User: How can an antibody cover a helical surface where oily methionines and leucines lie among charged side chains, without leaving those charges stranded? My target is a transposase family protein from Porphyromonas gingivalis, and the binder is an antibody Fv.

Target: MQLNSVYLYLISSDLTNTLAAIKLFMENIFQILSTVPDHRRGNHLIYPIDYLLLISFSGIMSVFTTWSDFELYAQLHEEDLKMLYKRLAKRELMNYTPSHDTFSYCFRGLDPKAFQEVFKSWLLTV

Starting design: VH: QITLKESGPTLVKPTQTLTLTCTFSGFSLSTSFVDASWIRQPPGKALEWLASIFWDDRKGYNPSLKSRLTVTKDTSKNQVVLTMTNMDPVDTATYYCARLLLGLLQYWGQGTLVTVSS VL: DIQMTQSPSSLSTSVGDRVTITCRASQDIKEFVAWYQQKPGKAPKLLIYDADSLQSGVASRFSGSGSGTDFTFTISSLQPEDVATYFCQQILTTPLTFGQGTKLEIK

Predicted complex (target, then binder):
């Protein structure tokens, strides 16, 4: 995943060091993440894919890289993730701490071409 | 669970430099996507933002005070430090640190009253 | 810089009454306003963020509304423990700026 390259692009652009620029960055990436198709079926939809991607993105920015790491990240940052998701998605969830199995199930079936095209589209808009 | 605590002198003389430290507990500055801010409140008056330090180490300063302010972060100590030069009696206030998340001041320290007098 | 103008500066009313406080931004800040409660000698406490979102653990009698430049904070039924100063803050950009506060008292 090339998220570090996108982050470096945003901080190296001539964007101001204002809170507005940081908010725009987070809103843009979340909007793009929310367009990733959700391949899952049945009772496995407790956690929307855009929320699982938010945890994964935030965890990677904090040097977390495994499904167990993302489970731990969500447990450690539950209140922050709740607030971020409500601000970015305008929704609340019943639960905010998915297990590592939730992540592995979600990402095992993720269409890598669809995700790659969504992410490429975001890179071109920054 | 998450707490912030300001520490530093409560009395300084005019022209001296104030150094305040904010220590985070229950949360790590090195593993989060969050920021820190310093805010002051003169007795009986409105809150005034002083400075912020962001998760990527960018800094923002109140333009009216920018030449007097420095904010730094030491993630190994879980601390944020404010330095304010050339203190004056009008700078007498309660100084707060707060955790900032995308503009939002979620958690505040208890505050420390700093009095500037001869 | 974005100025936040808050009204009224003080308010005295009775337990059970509906309380309304307004805040106006000097420019469009979309929904990016927060409301805080500050009791004497204490640090501010976040109540409402993004104009209408209730912070976790905050009583449901507190609410907010508005967008753009005009924002409203409401206490649906005033309780004795709500005696405090309330203020808004724009959370869009630096410099972070605050309303001057509304001191709420009970008759």
């Amino acid at each position: 995943m090339q998220l570090n390259s996108v982050y470096l692009y945003l901080i190296s652009s001539d964007l101001t060091n204002t809170l507005a620029a940081i908010k725009l960055f987070m809103e843009n990436i979340f909007q793009i993440l929310s367009t990733v198709p959700d391949h899952r079926r049945g009772n496995h939809l407790i956690y929307p894919i855009d929320y699982l991607l938010l945890i994964s993105f935030s965890g990677i920015m904090s040097v977390f890289t495994t499904w167990s790491d993302f489970e731990l990240y969500a447990q450690l940052h539950e209140e922050d993730l709740k607030m971020l998701y409500k601000r970015l998605a305008k929704r609340e969830l019943m639960n905010y701490t998915p297990s590592h199995d939730t992540f592995s199930y979600c990402f095992r079936g993720l269409d890598p071409k669809a995700f790659q095209e969504v992410f490429k589209s975001w890179l071109l808009t920054v | 669970q998450i707490t912030l605590k300001e520490s530093g002198p409560t009395l300084v003389k005019p022209t001296q430099t104030l150094t305040l430290t904010c220590t985070f507990s229950g949360f790590s500055l090195s593993t989060s996507f969050v920021d820190a801010s310093w805010i002051r409140q003169p007795p009986g008056k409105a809150l005034e933002w002083l400075a912020s330090i962001f998760w990527d180490d960018r800094k923002g300063y109140n333009p009216s005070l920018k030449s007097r302010l420095t904010v730094t972060k030491d993630t190994s100590k879980n601390q944020v430090v404010l330095t304010m030069t050339n203190m004056d009696p009008v700078d007498t206030a309660t100084y707060y640190c707060a955790r900032l998340l995308l503009g939002l001041l979620q958690y505040w320290g208890q505050g420390t009253l700093v009095t500037v007098s001869s | 810089d974005i100025q936040m103008t808050q009204s009224p500066s003080s308010l005295s009313t009775s337990v059970g009454d509906r309380v309304t406080i307004t805040c106006r931004a000097s420019q469009d800040i979309k929904e990016f306003v927060a409301w805080y409660q500050q009791k004497p000698g204490k640090a501010p406490k976040l109540l409402i963020y993004d104009a209408d979102s209730l912070q976790s653990g905050v009583a449901s009698r507190f609410s907010g509304s508005g967008s753009g430049t005009d924002f409203t904070f409401t206490i649906s039924s005033l309780q004795p423990e709500d005696v405090a100063t309330y203020f808004c803050q724009q959370i869009l950009t630096t410099p972070l700026t605050f309303g001057q506060g509304t001191k709420l008292e009970i008759k």

Reply: Burying nonpolar surface is generally favorable, but a charge removed from water needs a partner. All structures and binding effects discussed here are computed, not measured. Binder residues are marked HC for heavy chain or LC for light chain, unmarked residues are the target's, and numbering is sequential along each chain. Each trial is compared with the baseline, the best design so far.

User: What happens with LC D50W and LC I91M?

Reply: The design ranks far worse, so the start remains the baseline. LC D50 forms a salt bridge with R87, and LC I91 has a backbone hydrogen bond to K23. The variant cannot be placed reliably on the target. Removing the arginine's charged partner is a plausible cause, but the two changes are not separated.

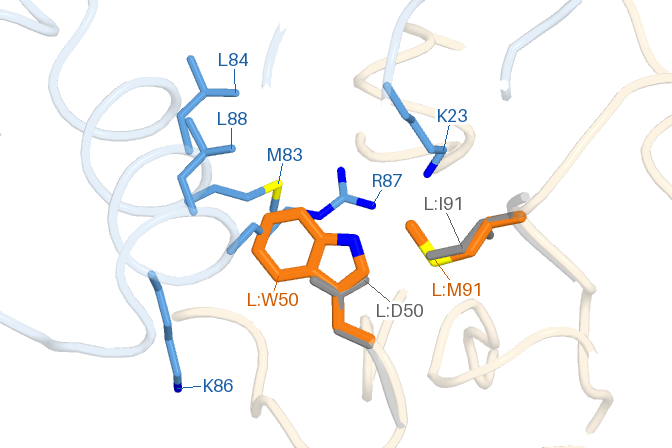
LC D50W and LC I91M overlaid on the earlier pose near K23 and R87, with old side chains gray, new ones orange and target residues blue. Only one of the repeated predictions is pictured each time, with dashes for its possible hydrogen bonds; the description keeps to bonds found in a majority of the models.

User: What about HC S32A with HC L104I?

Reply: The modelled interaction gets stronger, and both changes enter the baseline. HC S32 only grazes S62, whereas alanine packs against M61 and makes a backbone hydrogen bond to S62. HC I104 keeps the leucine's contact with M83 and adds R87, although HC L101 loses its backbone hydrogen bond to R87. Closer packing at either site may explain the gain.

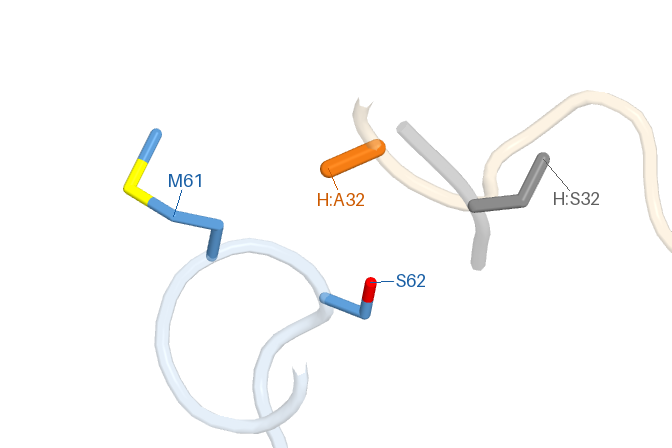
HC S32A beside M61 and S62, with the old binder overlaid on the new pose.

User: How do HC T31Q and HC Q106W fare?

Reply: They rank about the same, and the baseline stays. HC Q31 hydrogen-bonds to H77, where threonine merely packs, and reaches S62. HC W106 lies against E79 and M83 but gives up the glutamine's hydrogen bond to D80. The gains and losses may cancel.

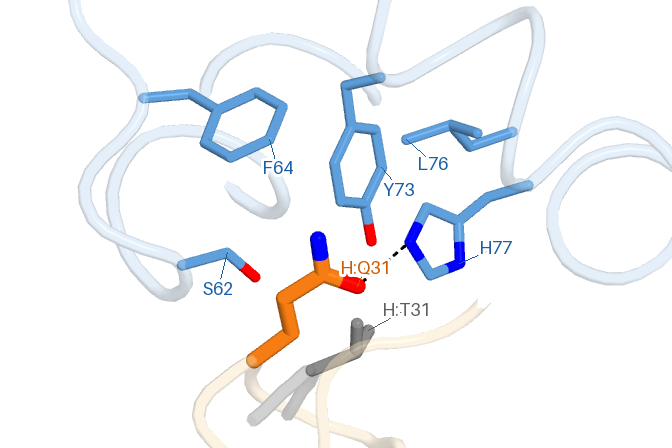
HC T31Q with S62, Y73 and H77.

User: And HC F33R together with HC L101I?

Reply: This pair is predicted to be severely damaging and is dropped. In the baseline, HC F33 sits among T18, I22, F57, S58 and M61, while HC L101 rests on D80, M83 and L84. No dependable pose emerges. Arginine probably suits the largely nonpolar patch poorly, though the isoleucine could also contribute.

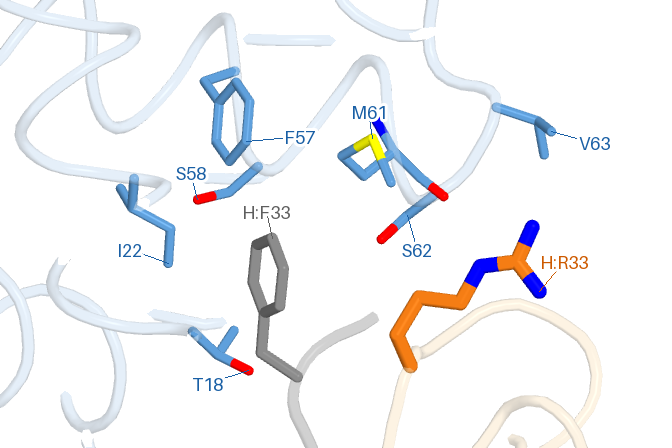
HC F33R overlaid on the earlier pose near I22, F57 and M61.

User: What do HC W55V, LC D50Q and LC L92H do?

Reply: They are predicted to diminish binding greatly, and none is kept. HC W55 normally touches M61, LC D50 pairs with R87, and LC L92 contacts T16 while its backbone bonds to that of L15. The variant's placement is uncertain, but losing a large ring, a negative charge or both could be responsible.

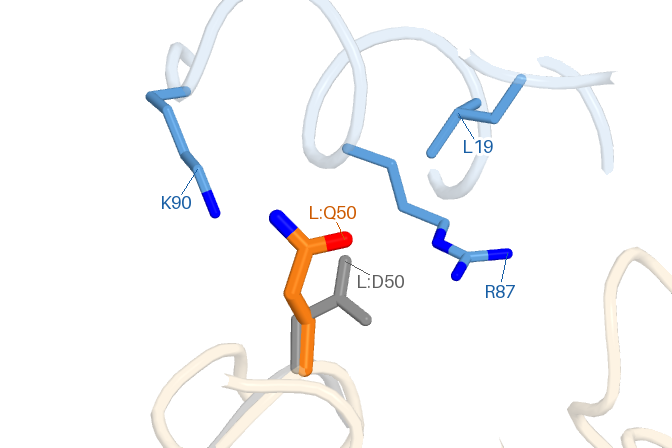
LC D50Q overlaid on the earlier pose near R87 and K90.

User: Suppose HC L101I is paired with LC D50T?

Reply: The modelled interaction gets much weaker, leaving the baseline in place. There is no trustworthy pose to inspect. Threonine cannot reproduce the salt bridge to R87, and isoleucine, which branches closer to the backbone than leucine, may fit less easily against D80, M83 and L84.

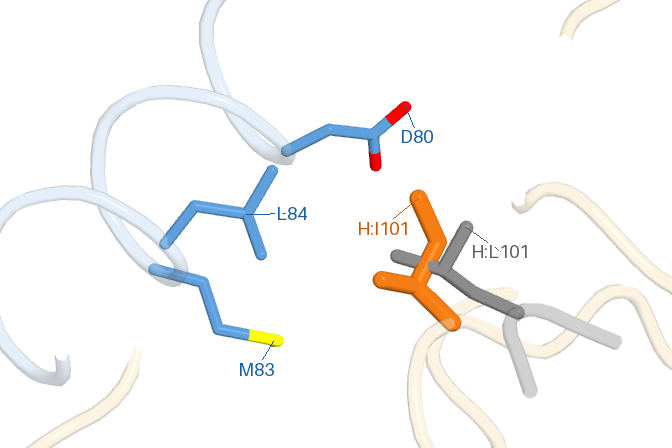
HC L101I with D80, M83 and L84.

User: What comes of HC F33A, LC Y49R and LC D50N?

Reply: This trial ranks far worse and is set aside. It removes the HC ring lying against I22, F57 and M61, replaces the LC tyrosine covering M83, K86 and R87, and neutralizes the partner of R87. New contacts cannot be assigned with confidence, though an arginine beside K86 and R87 might well be repelled.

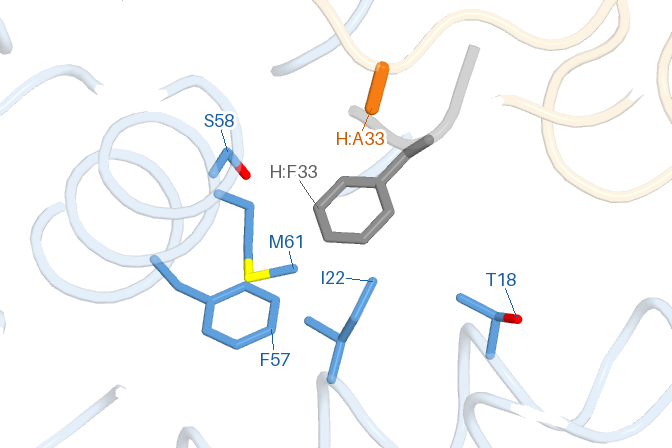
HC F33A overlaid on the earlier pose near I22, F57 and M61.

User: How about HC T31L and HC L101K?

Reply: A large loss of binding is predicted, so neither carries forward. HC L31 extends from H77 to S62 and F64, while HC K101 keeps D80 and M83 but loses L84. The lysine forms no salt bridge with D80, so it may be burying a charge without compensation. Contacts gained elsewhere do not rescue the design.

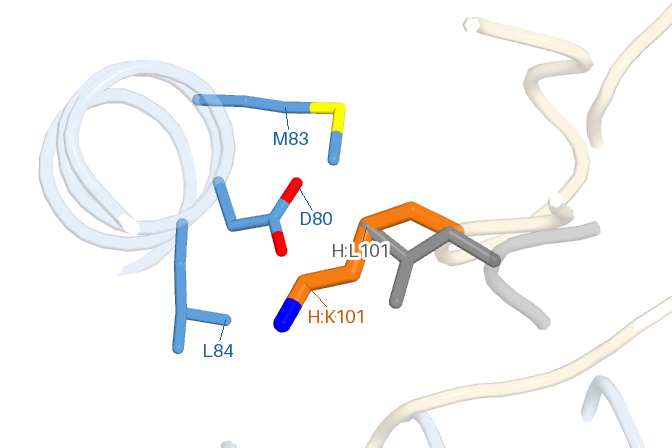
HC L101K beside D80, M83 and L84.

User: What is the effect of HC L101F and HC L102F?

Reply: Together they are predicted to boost binding, and they join the baseline. HC F101 retains D80, M83 and L84. HC F102 trades T18 and L19 for I22, K23 and M26, keeping L84 and the backbone hydrogen bond to R87. The larger rings may fill the space between these helices better. Nearby, LC F32 gains packing on R87 as several other residues lose it, and LC S53 gains a hydrogen bond to K86.

User: And what about LC D50P with LC L92D?

Reply: That trial comes just before the two phenylalanines are introduced, and it ranks far worse than the baseline at that point, so it is not kept. Proline removes the salt bridge to R87 and constrains the backbone, while aspartate puts a charge where leucine touches T16. Without a reliable pose, the cause stays uncertain.

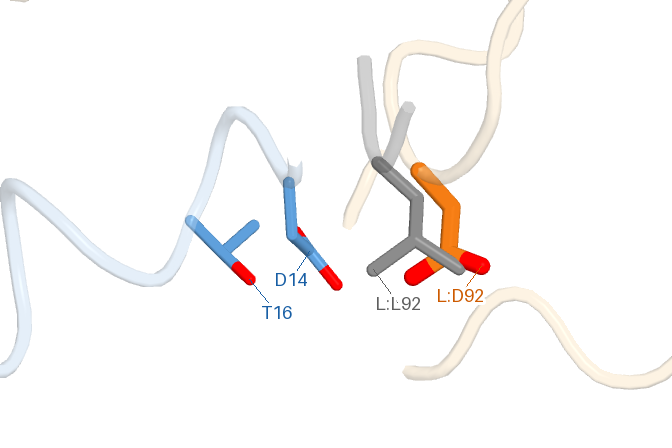
LC L92D overlaid on the earlier pose near D14 and T16.

User: Returning to HC L101F and HC L102F, can their effects be separated?

Reply: No, neither is tried alone, so the credit belongs to the pair. The baseline now carries both, along with HC S32A and HC L104I.

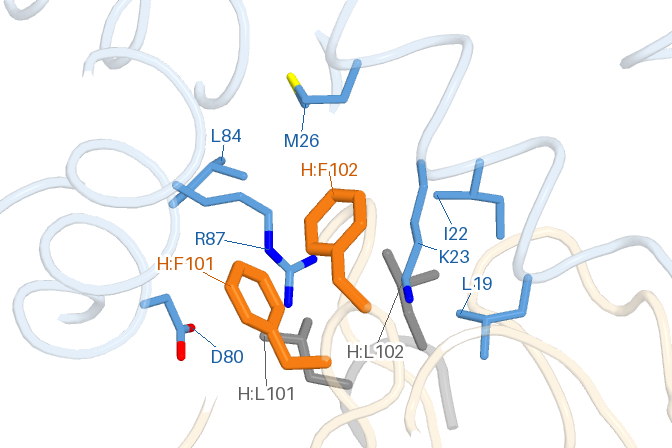
HC L101F and HC L102F among I22, M26, D80, L84 and R87.

User: What follows from HC A32S and HC Q106E?

Reply: The modelled interaction gets weaker, and the baseline holds. The restored serine keeps the alanine's contacts and adds a hydrogen bond to the M61 backbone. HC Q106 hydrogen-bonds to D80 and touches M83, whereas glutamate places a negative charge beside D80. That repulsion seems the likelier cause.

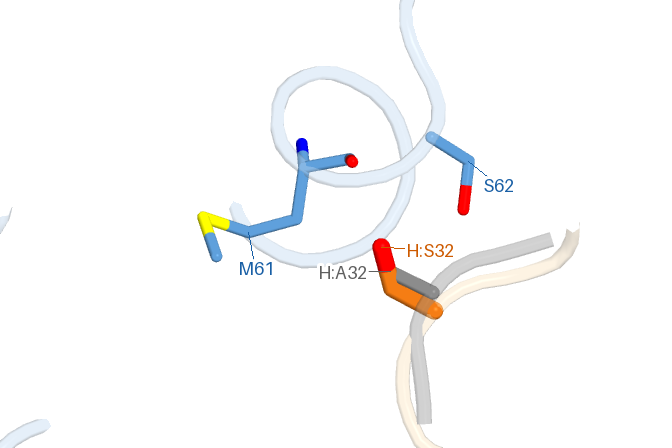
HC A32S next to M61 and S62.

User: How do LC K30E, LC Q55H and LC L92V compare?

Reply: They are predicted to be advantageous, and all three are adopted. LC H55 packs against M83, which glutamine only brushes. LC E30 comes just within reach of K23, where lysine has no lasting contact, and may offer a more compatible charge. LC V92 stays peripheral, skimming L19 and A20 instead of L19 and K23. These small differences single out no one change.

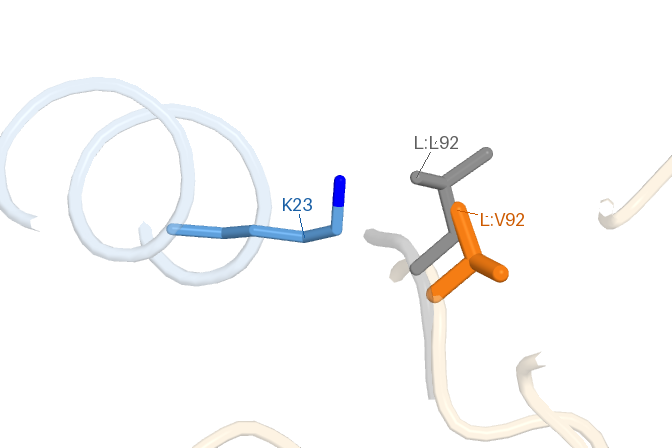
LC L92V shown with K23.

User: And LC E30A with LC E31Q?

Reply: These are predicted to be tolerated, ranking about level, and the baseline is unchanged. Alanine loses the faint contact with K23, and glutamine reduces the salt bridge with K90 to a glancing touch. Neither acid appears essential, perhaps because water competes well for these charges.

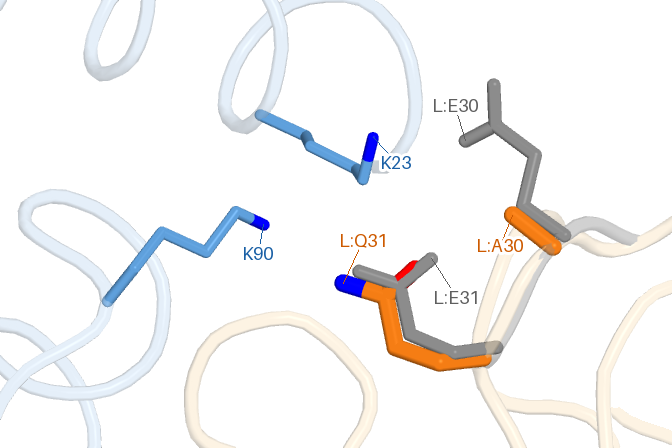
LC E30A and LC E31Q with K23 and K90.

User: What about HC F27W, HC F54G and LC F32I?

Reply: The combination ranks worse and is not retained. Either ring at HC position 27 hardly reaches H77. Glycine gives up the packing of HC F54 on T18, L19 and I22, and LC I32 keeps K23 but loses R87. New hydrogen bonds from HC D56 and HC R58 apparently fail to offset the lost aromatic contacts and the lost bonds between LC T94 and N17.

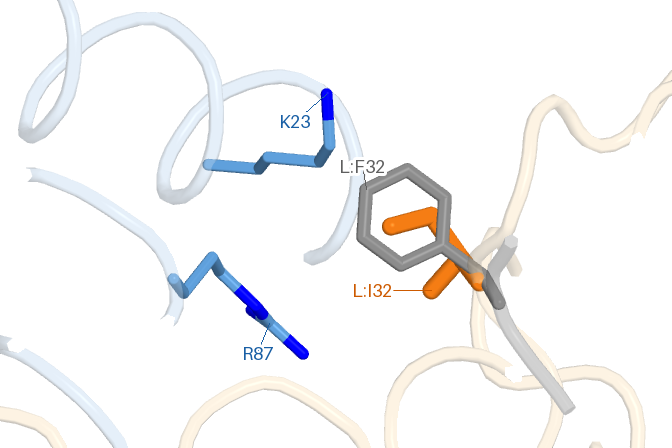
LC F32I with K23 and R87.

User: What happens with HC R58L and HC R99H?

Reply: Binding is predicted to diminish, so both arginines stay. HC L58 still touches I11 and T18, but the shorter, mostly neutral HC H99 loses the salt bridge to D80. HC F33 also loses contact with F25, F57 and M61. Either loss could account for the result.

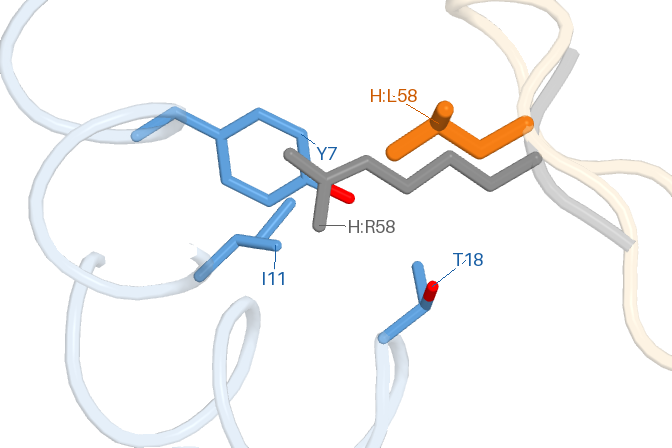
HC R58L near Y7, I11 and T18.

User: How do HC F33E and HC Q106Y turn out?

Reply: They rank far worse and are discarded. HC Y106 preserves the hydrogen bond to D80 and the M83 contact, adding E79. HC E33, however, leaves the patch formed by I22, F25, M26, F57 and M61 and bonds to S62. The pose shifts, and HC T31 and HC A32 lose their contacts, which suggests that the ring anchors this loop.

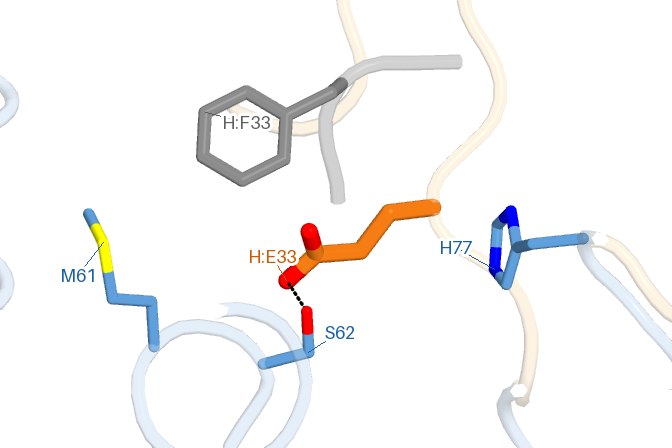
HC F33E near M61, S62 and H77, with the old binder overlaid on the new pose.

User: Which design is best overall?

Reply: It combines HC S32A, HC L101F, HC L102F and HC L104I with LC K30E, LC Q55H and LC L92V. It ranks far better than the start, and its interface is predicted with confidence.

Final design: VH: QITLKESGPTLVKPTQTLTLTCTFSGFSLSTAFVDASWIRQPPGKALEWLASIFWDDRKGYNPSLKSRLTVTKDTSKNQVVLTMTNMDPVDTATYYCARLFFGILQYWGQGTLVTVSS VL: DIQMTQSPSSLSTSVGDRVTITCRASQDIEEFVAWYQQKPGKAPKLLIYDADSLHSGVASRFSGSGSGTDFTFTISSLQPEDVATYFCQQIVTTPLTFGQGTKLEIK

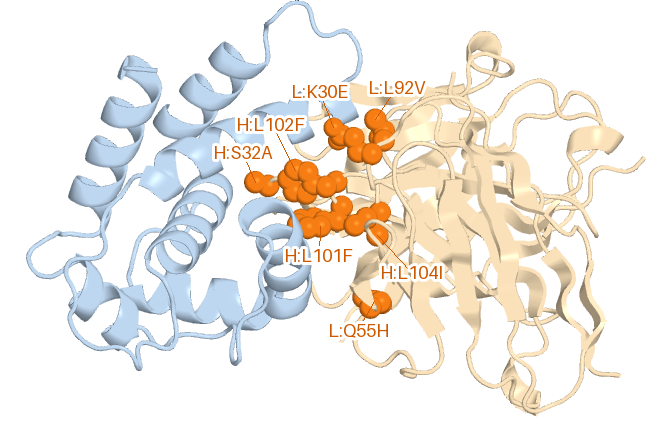
The whole final complex, with the target pale blue, the binder pale orange and side chains that differ from the start as orange spheres.

User: What does this target want from a binder?

Reply: The predictions favor an aromatic core: HC F33 in the patch around I22, F57 and M61, HC F54 on L19 and I22, and HC F101 and HC F102 spanning D80, L84 and M26. Around it, they favor a small HC A32 beside M61, with HC I104 and LC H55 against M83.

They also favor partners for two target charges. D80 takes a positive side chain at HC R99 and a neutral hydrogen-bond donor at HC Q106, while R87 takes the acid of LC D50. Every trial replacing that aspartate ranks far worse, though always alongside other changes. The salt bridge to K90 looks dispensable.

Since all changes come in groups, these preferences are inferences. The predictions argue against charges at HC positions 33 and 101, shrinking the core rings, removing the acid that faces R87, and placing an acid beside D80.